# Interface variants of a nanobody designed against a Chelatococcaceae polynucleotide kinase

Target, polynucleotide kinase from Chelatococcaceae (possibly a single domain): MRRRQWIGVDLDGTLAHFDEWRGVEHIGEPVGPMVERVRRWLAEDRLVKIFTARASVDEPLRGEIIAHIHAWLERQDLPRLEVTCVKDLWMRELWDDRAVQVIPNTGVSVADELEAERLARTGKP

Starting nanobody (VHH): QVQLVESGGGLVQAGGSLRLSCAASGSIDSIDAMGWYRQAPGKQRELVAAITRSDYTNYADSVKGRFTISRGNAKNTVYLQMNSLSVEDTAVYYCAAKTLTLMSPSGYLRVKTYWGQGTQVTVSS

Here is the predicted structure of the unmutated complex.
């Protein structure tokens, strides 16, 4: 049986505003455009998981953390999405404010490629 | 900077009850969770029950329905009510306190665990 591919969405800084750690109970205000993007994916029957470092700790703290994230999602009228800190083979894409996209098998980032194209257009070395 | 003192252990007949107490002192405002672990001879230390700052609880499957963890009014004391005890519950019971810190600039969550000295619980058949 094939497993469903899923979209990973980071919480702090991506789905919720983040400026500093205020404990496991605190999650920032929703980032409107990102919340609406998740809502659209769910309406399209896409599998979405919250991919967050908050879930990297052991019990009993992990259970509490997940409960707070679920309560936050419910306040946004989103379902209780799965929460994980573990990447597996079925993660199709990751949405994260601290990610760099790499062109496969090259060691070159998309940002590096865009900068090289910019410099070529302006004539700068 | 957190000290833990257990009390309430002892000898009890199967089917009986015991109540363990654990008092924390020192940097108690930093404690995010408290709980009980146990270690029988020749076995690994295992979680029994824990309670977080927001009163989320976690229990080992083997004690669900028989043991109850609760917090005292002062939040620096936890109790473990152990009912319907059997010989398999015989172990040294350790109080634990966990603190959670966001490590800057690395951005990862660090859990530090403080341990009490342990109290013996012996269940006779």

The site included a helical stretch of the target bearing Pro60, Leu61, Gly63 and Glu64, with Trp21, Val57 and Glu59 in nearby loops. In the starting complex, the binder's CDR2 lay against this helix and hydrogen-bonded to both glutamates. Binder Ala33 in CDR1 met target Pro60 and Leu61, while CDR3 set aliphatic side chains against target Trp21, Arg54, Val57 and Leu61.

All structures and effects on binding described here came from computation rather than experiment. Each design was compared with the template, the best sequence up to that point. Residues are numbered sequentially along each chain, not by an antibody scheme.

## 1. Aspartate 32 to isoleucine

Swapping aspartate 32 to isoleucine in CDR1 made predicted binding much weaker. Asp32 had only grazed target Leu61, yet the variant could not be placed reliably on the target. The swap replaced a charged side chain with a hydrophobic, beta-branched one, but so marginal a contact did not explain the size of the loss.

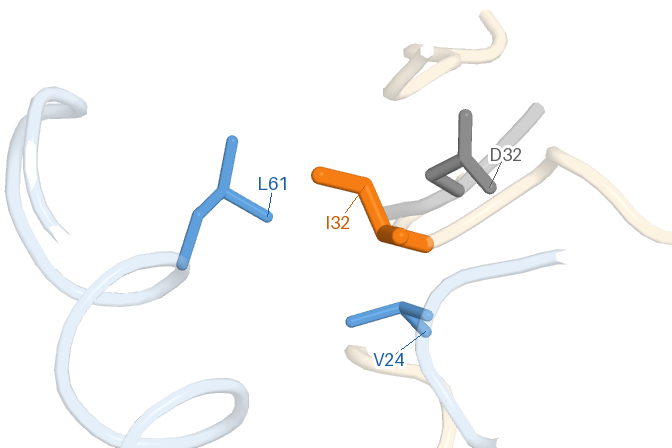
Aspartate 32 to isoleucine is shown beside target Val24 and Leu61, with the old side chain gray, the new one orange and target residues blue. Only one of the repeated predictions is pictured each time, with dashes for its possible hydrogen bonds; the discussion ignores those that don't recur across predictions.

## 2. Leucine 109 to threonine

With the CDR3 swap of leucine 109 to threonine, predicted affinity fell. Leu109 had rested against target Trp21, Arg54 and Val57, and no dependable complex was obtained with threonine. A shorter side chain bearing a hydroxyl probably suited this largely nonpolar patch less well.

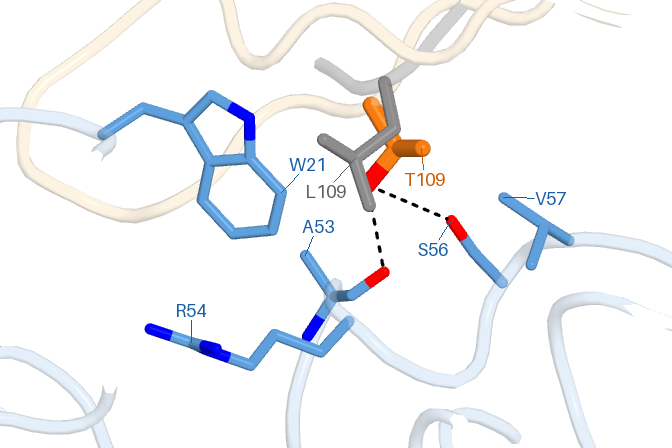
Leucine 109 to threonine is shown with target Trp21, Arg54 and Val57.

## 3. Aspartate 32 to leucine and leucine 109 to isoleucine

Combining aspartate 32 to leucine with leucine 109 to isoleucine gave a large predicted loss. The binding mode became uncertain, leaving the new contacts unknown. Isoleucine preserved the hydrophobic character facing target Trp21 and Val57, whereas leucine removed the CDR1 carboxylate near target Leu61. Design 1 made position 32 a plausible cause, but the swaps were not separated.

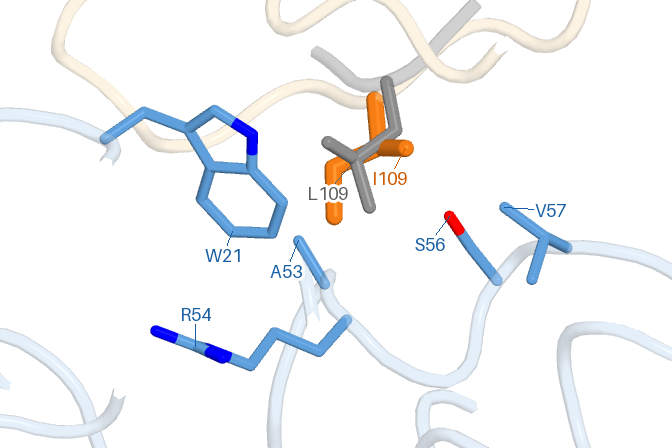
Leucine 109 to isoleucine appears among target Trp21, Arg54 and Val57.

## 4. Asparagine 58 to lysine and leucine 109 to valine

Asparagine 58 to lysine in CDR2, together with leucine 109 to valine, left predicted binding about the same. Lys58 lay against target Glu59 and Pro60 without the hydrogen bond that asparagine had made to Glu59. Val109 still met target Trp21 and Val57 but no longer reached Arg54, and binder Leu100 picked up target Leu61. A smaller nonpolar residue thus seemed tolerable at 109 in this pairing. Neither swap was kept.

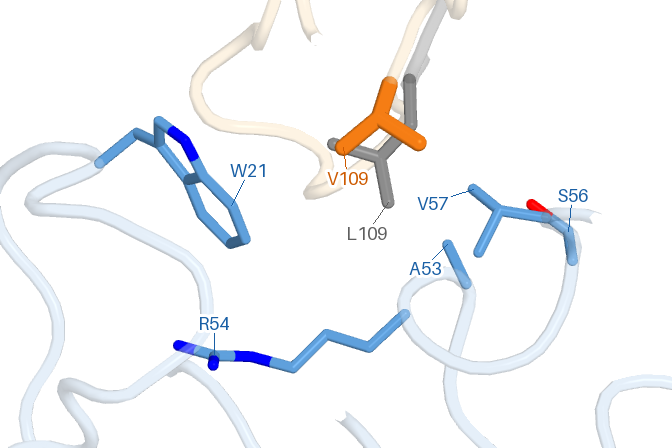
Leucine 109 to valine is drawn beside target Trp21, Arg54 and Val57.

## 5. Valine 111 to proline

Changing valine 111 to proline in CDR3 weakened predicted binding. Valine had covered target Val57 and Leu61, while the variant had no well-defined placement. Proline restricts the backbone and lacks an amide hydrogen, so it may have disturbed the loop's shape.

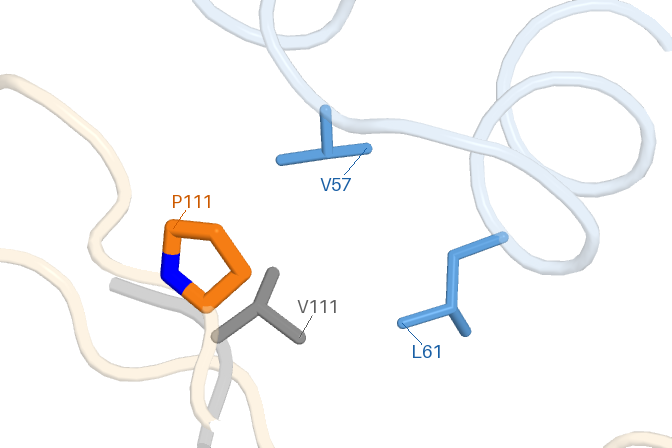
Valine 111 to proline is shown with target Val57 and Leu61.

## 6. Aspartate 32 to threonine

On swapping aspartate 32 to threonine, predicted affinity fell sharply. Aspartate's glancing contact with target Leu61 again offered little explanation, and the new complex was too uncertain to interpret. A small polar side chain was evidently not enough here, and the starting sequence remained the template.

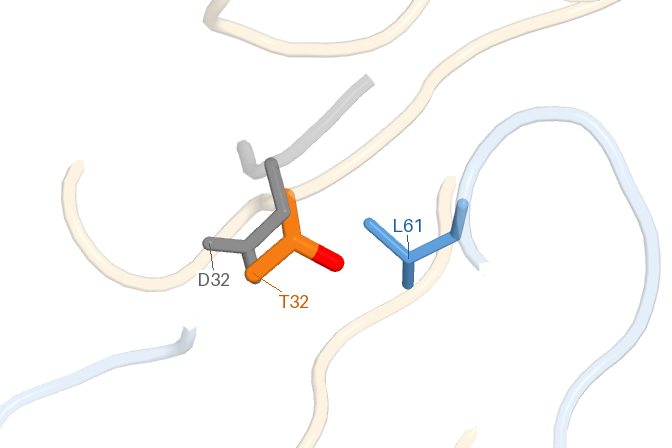
Aspartate 32 to threonine appears next to target Leu61.

## 7. Threonine 52 to histidine and leucine 109 to phenylalanine

Threonine 52 to histidine in CDR2 and leucine 109 to phenylalanine together produced a large predicted loss. Thr52 had sat against target Pro60 and Glu64, hydrogen-bonding to the latter, and Leu109 had occupied the patch beside target Trp21. The variant yielded no trustworthy arrangement. Either new ring might have crowded the interface.

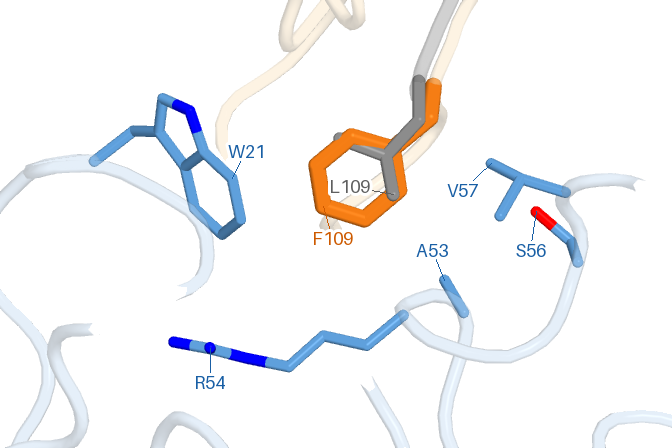
Leucine 109 to phenylalanine is shown among target Trp21, Arg54 and Val57.

## 8. Leucine 102 to methionine

Swapping leucine 102 to methionine in CDR3 made predicted binding stronger. Leucine had contacted target Trp21, and methionine kept that contact while extending to Asp12 and Phe18. Its longer, flexible side chain probably fitted better, and its sulfur is well suited to aromatic neighbours.

Elsewhere, the backbone of binder Leu100 gained a hydrogen bond to target Trp21. Binder Thr52 shifted its packing from target Glu64 to Leu61, and binder Ala33 and Lys98 lost contact with target Pro60. This design became the template.

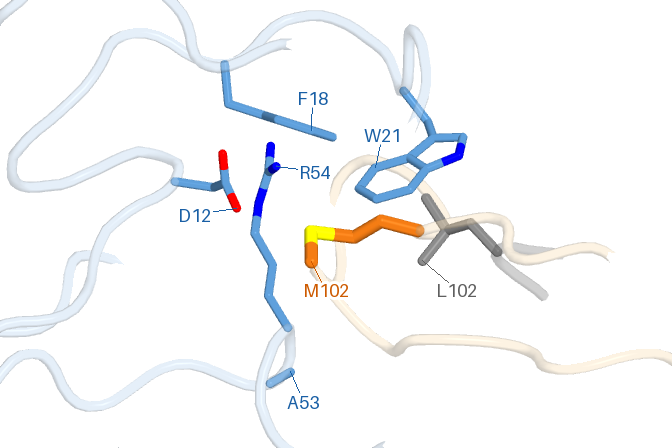
Leucine 102 to methionine is drawn with target Asp12, Phe18 and Trp21.

## 9. Threonine 57 to arginine

The CDR2 swap of threonine 57 to arginine lowered predicted affinity. Threonine had only brushed target Pro60, and arginine found no lasting partner despite the site's acidic residues. Among other shifts, binder Asn58 lost its packing with target Glu59, and binder Leu100 with target Val57. The effect may therefore have been indirect.

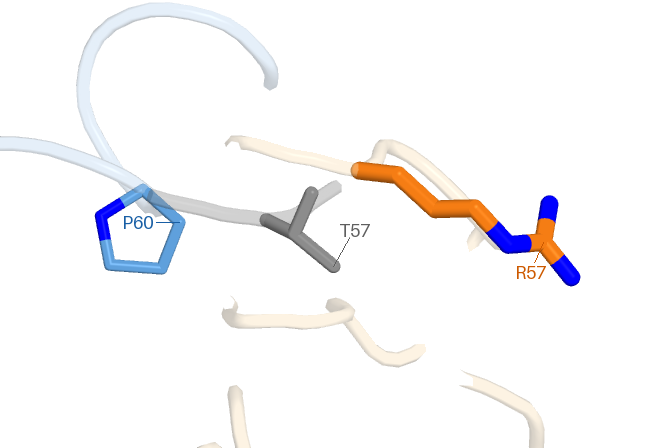
Threonine 57 to arginine is shown near target Pro60.

## 10. Asparagine 58 to isoleucine and threonine 101 to methionine

Pairing asparagine 58 to isoleucine with threonine 101 to methionine in CDR3 gave a predicted loss. Ile58 touched target Glu59 and Pro60, as asparagine did in the template. Met101 did not maintain threonine's contact with target Trp21, and the backbone hydrogen bond from binder Leu100 to that tryptophan disappeared. Disruption there was one possible cause, although neither swap was tested alone.

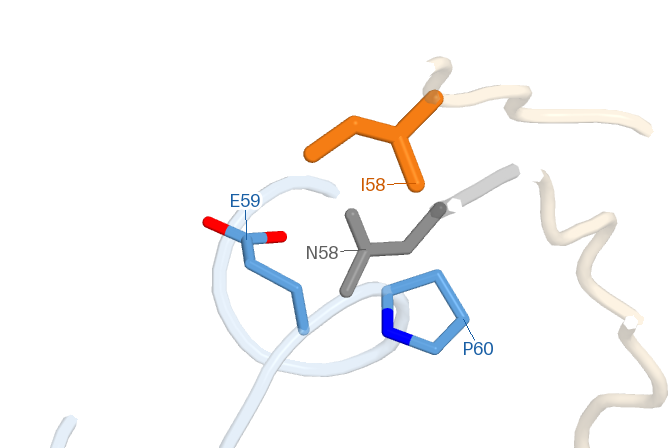
Asparagine 58 to isoleucine appears beside target Glu59 and Pro60.

## 11. Aspartate 32 to asparagine

After the swap of aspartate 32 to asparagine, predicted binding was weaker. In this template Asp32 lay against target Val24, whereas asparagine only skimmed Leu61. The hydrogen bond between binder Leu100 and target Trp21 was also lost. Since asparagine nearly matches aspartate in shape, the carboxylate itself probably mattered, although it formed no salt bridge with the target.

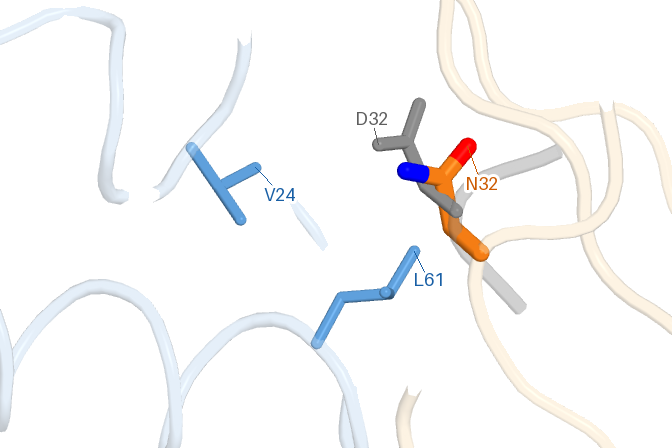
Aspartate 32 to asparagine is drawn with target Val24 and Leu61.

## 12. Threonine 52 to leucine

Changing threonine 52 to leucine reduced predicted affinity. Leucine contacted target Pro60, Leu61 and Glu64 but could not supply threonine's hydrogen bond to Glu64. Binder Tyr56 also came away from target Gly63 and Glu64. The missing hydroxyl and added bulk probably unsettled the fit of CDR2 on the helix.

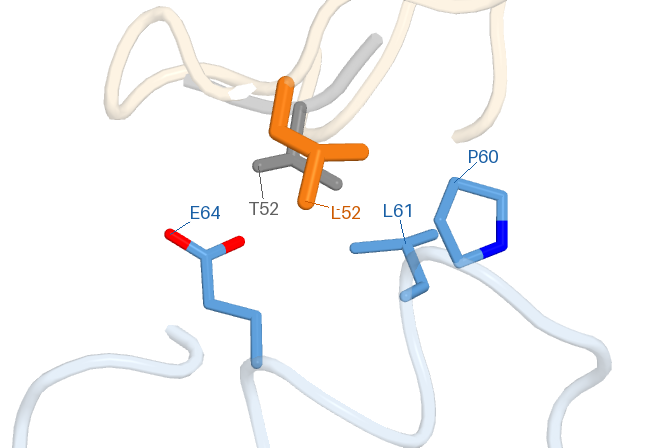
Threonine 52 to leucine is shown against target Pro60, Leu61 and Glu64.

## 13. Threonine 101 to arginine and glycine 107 to lysine

Threonine 101 to arginine and glycine 107 to lysine, both in CDR3, brought a predicted gain. Arg101 retained the contact with target Trp21. Gly107 had scarcely reached target Ala53 and Arg98, but lysine formed salt bridges with target Asp10 and Asp97, hydrogen-bonded to the Asp12 backbone, and lay along Asp12, Phe18 and Arg98.

A positive charge in this acidic cluster offered a likely explanation, though the contribution of each swap was not isolated. Both joined Met102 in the template.

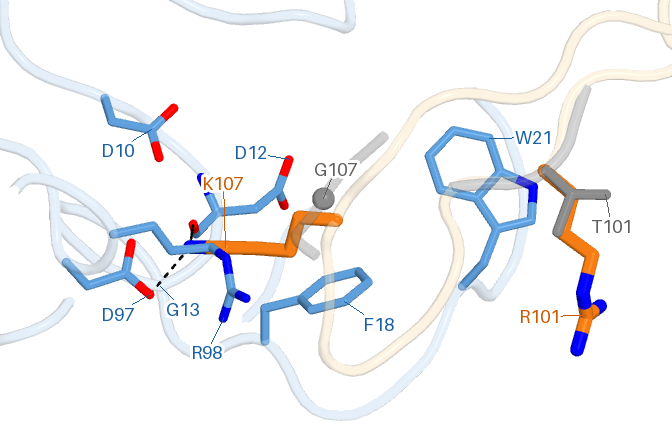
Glycine 107 to lysine and threonine 101 to arginine appear with target Asp10, Asp12, Phe18, Trp21, Asp97 and Arg98.

## 14. Threonine 52 to lysine and lysine 107 to tryptophan

With threonine 52 to lysine and lysine 107 to tryptophan, predicted affinity dropped steeply. No reliable complex emerged. The swaps removed both the hydroxyl bonded to target Glu64 and the charge paired with target Asp10 and Asp97, adding bulk at each place. Either or both could have been responsible.

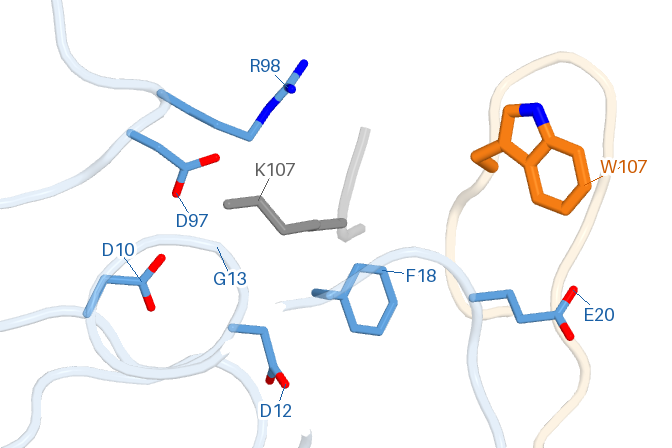
Lysine 107 to tryptophan is shown with the variant overlaid on the earlier design's pose, near target Asp10, Asp12, Phe18 and Asp97.

## 15. Tyrosine 56 to phenylalanine and leucine 109 to isoleucine

Tyrosine 56 to phenylalanine in CDR2, combined with leucine 109 to isoleucine, left predicted affinity essentially unchanged. Phe56 kept the contacts with target Gly63 and Glu64 and added Ala67. Ile109 met target Ala53, as the template's leucine did, and also Arg54. Binder Ser104 lost a hydrogen bond to the backbone of target Asp19, perhaps offsetting the added packing. The tolerance of isoleucine here further implicated position 32 in design 3. The template was retained.

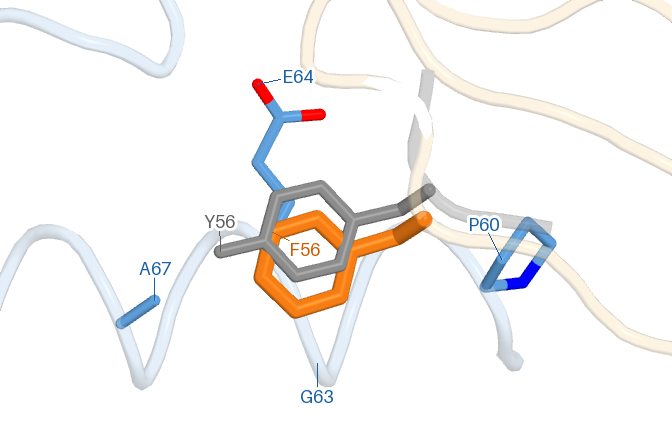
Tyrosine 56 to phenylalanine is drawn beside target Gly63, Glu64 and Ala67.

## 16. Serine 54 to asparagine

On swapping serine 54 to asparagine in CDR2, predicted affinity rose. Asparagine preserved serine's packing and hydrogen bond with target Glu64 and added a hydrogen bond to target Glu25. The longer amide side chain apparently bridged the helix and a neighbouring loop. This swap was carried forward.

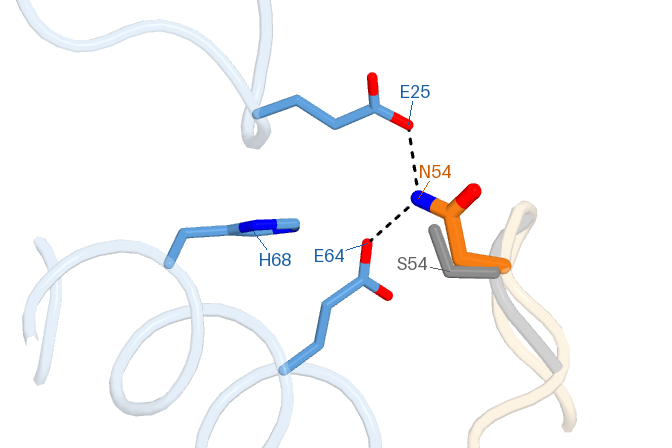
Serine 54 to asparagine is shown with target Glu25, Glu64 and His68.

## 17. Threonine 52 to serine and leucine 100 to isoleucine

Threonine 52 to serine, with leucine 100 to isoleucine in CDR3, made no appreciable difference to predicted binding. Serine kept the hydrogen bond to target Glu64 but gave up packing against Pro60 and Leu61. Ile100 preserved the backbone hydrogen bond to target Trp21 and the contacts with Val24, Val57 and Leu61, and also leaned on Trp21. This suggested that the hydroxyl mattered more than the methyl at 52, although the swaps could have compensated for each other. Neither was adopted.

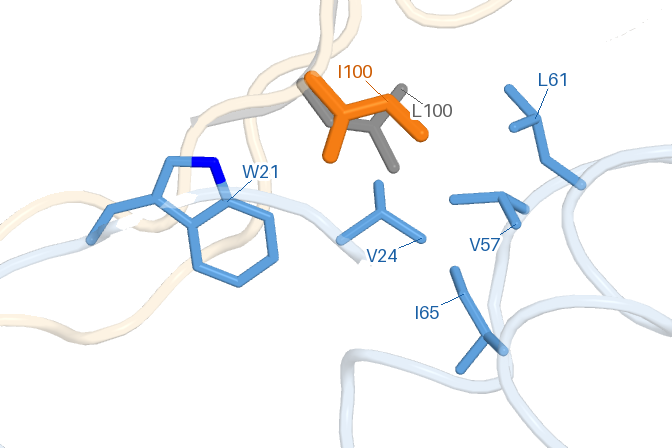
Leucine 100 to isoleucine appears among target Trp21, Val24, Val57 and Leu61.

## The best design and the target's preferences

Design 16 ranked highest, with much stronger predicted binding than the start. It carried serine 54 to asparagine, threonine 101 to arginine, leucine 102 to methionine and glycine 107 to lysine.

Final nanobody: QVQLVESGGGLVQAGGSLRLSCAASGSIDSIDAMGWYRQAPGKQRELVAAITRNDYTNYADSVKGRFTISRGNAKNTVYLQMNSLSVEDTAVYYCAAKTLRMMSPSKYLRVKTYWGQGTQVTVSS

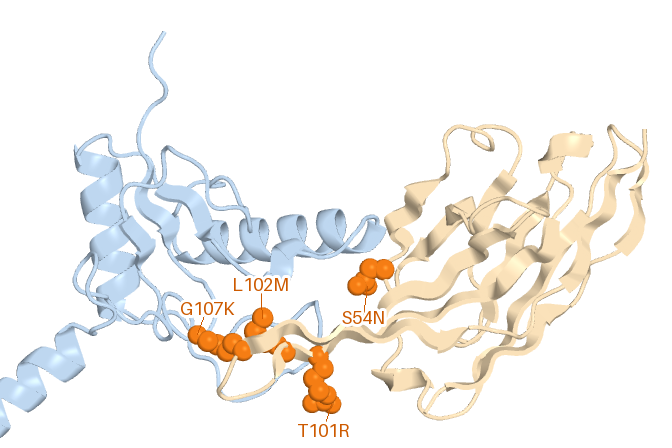
The whole final complex is shown with the target pale blue, the binder pale orange and the side chains that differ from the start as orange spheres.

In CDR2, the predictions favored compact hydrogen-bond donors: a small hydroxyl residue at binder position 52 for target Glu64, and asparagine at 54 to span target Glu25 and Glu64. Either tyrosine or phenylalanine at 56 could cover the helix. In CDR3, they favored aliphatic residues at 100 and 109, and methionine at 102 against target Phe18 and Trp21. They also favored lysine at 107, facing target Asp10 and Asp97, in combination with arginine at 101.

In CDR1, aspartate at 32 was preferred over every replacement tried, despite its modest contacts. The predictions disfavored leucine at 52, arginine at 57, threonine at 109 and proline at 111. On the less direct evidence of paired swaps, they also argued against other bulky residues at 52, aromatic rings at 107 and 109, and isoleucine at 58 together with methionine at 101.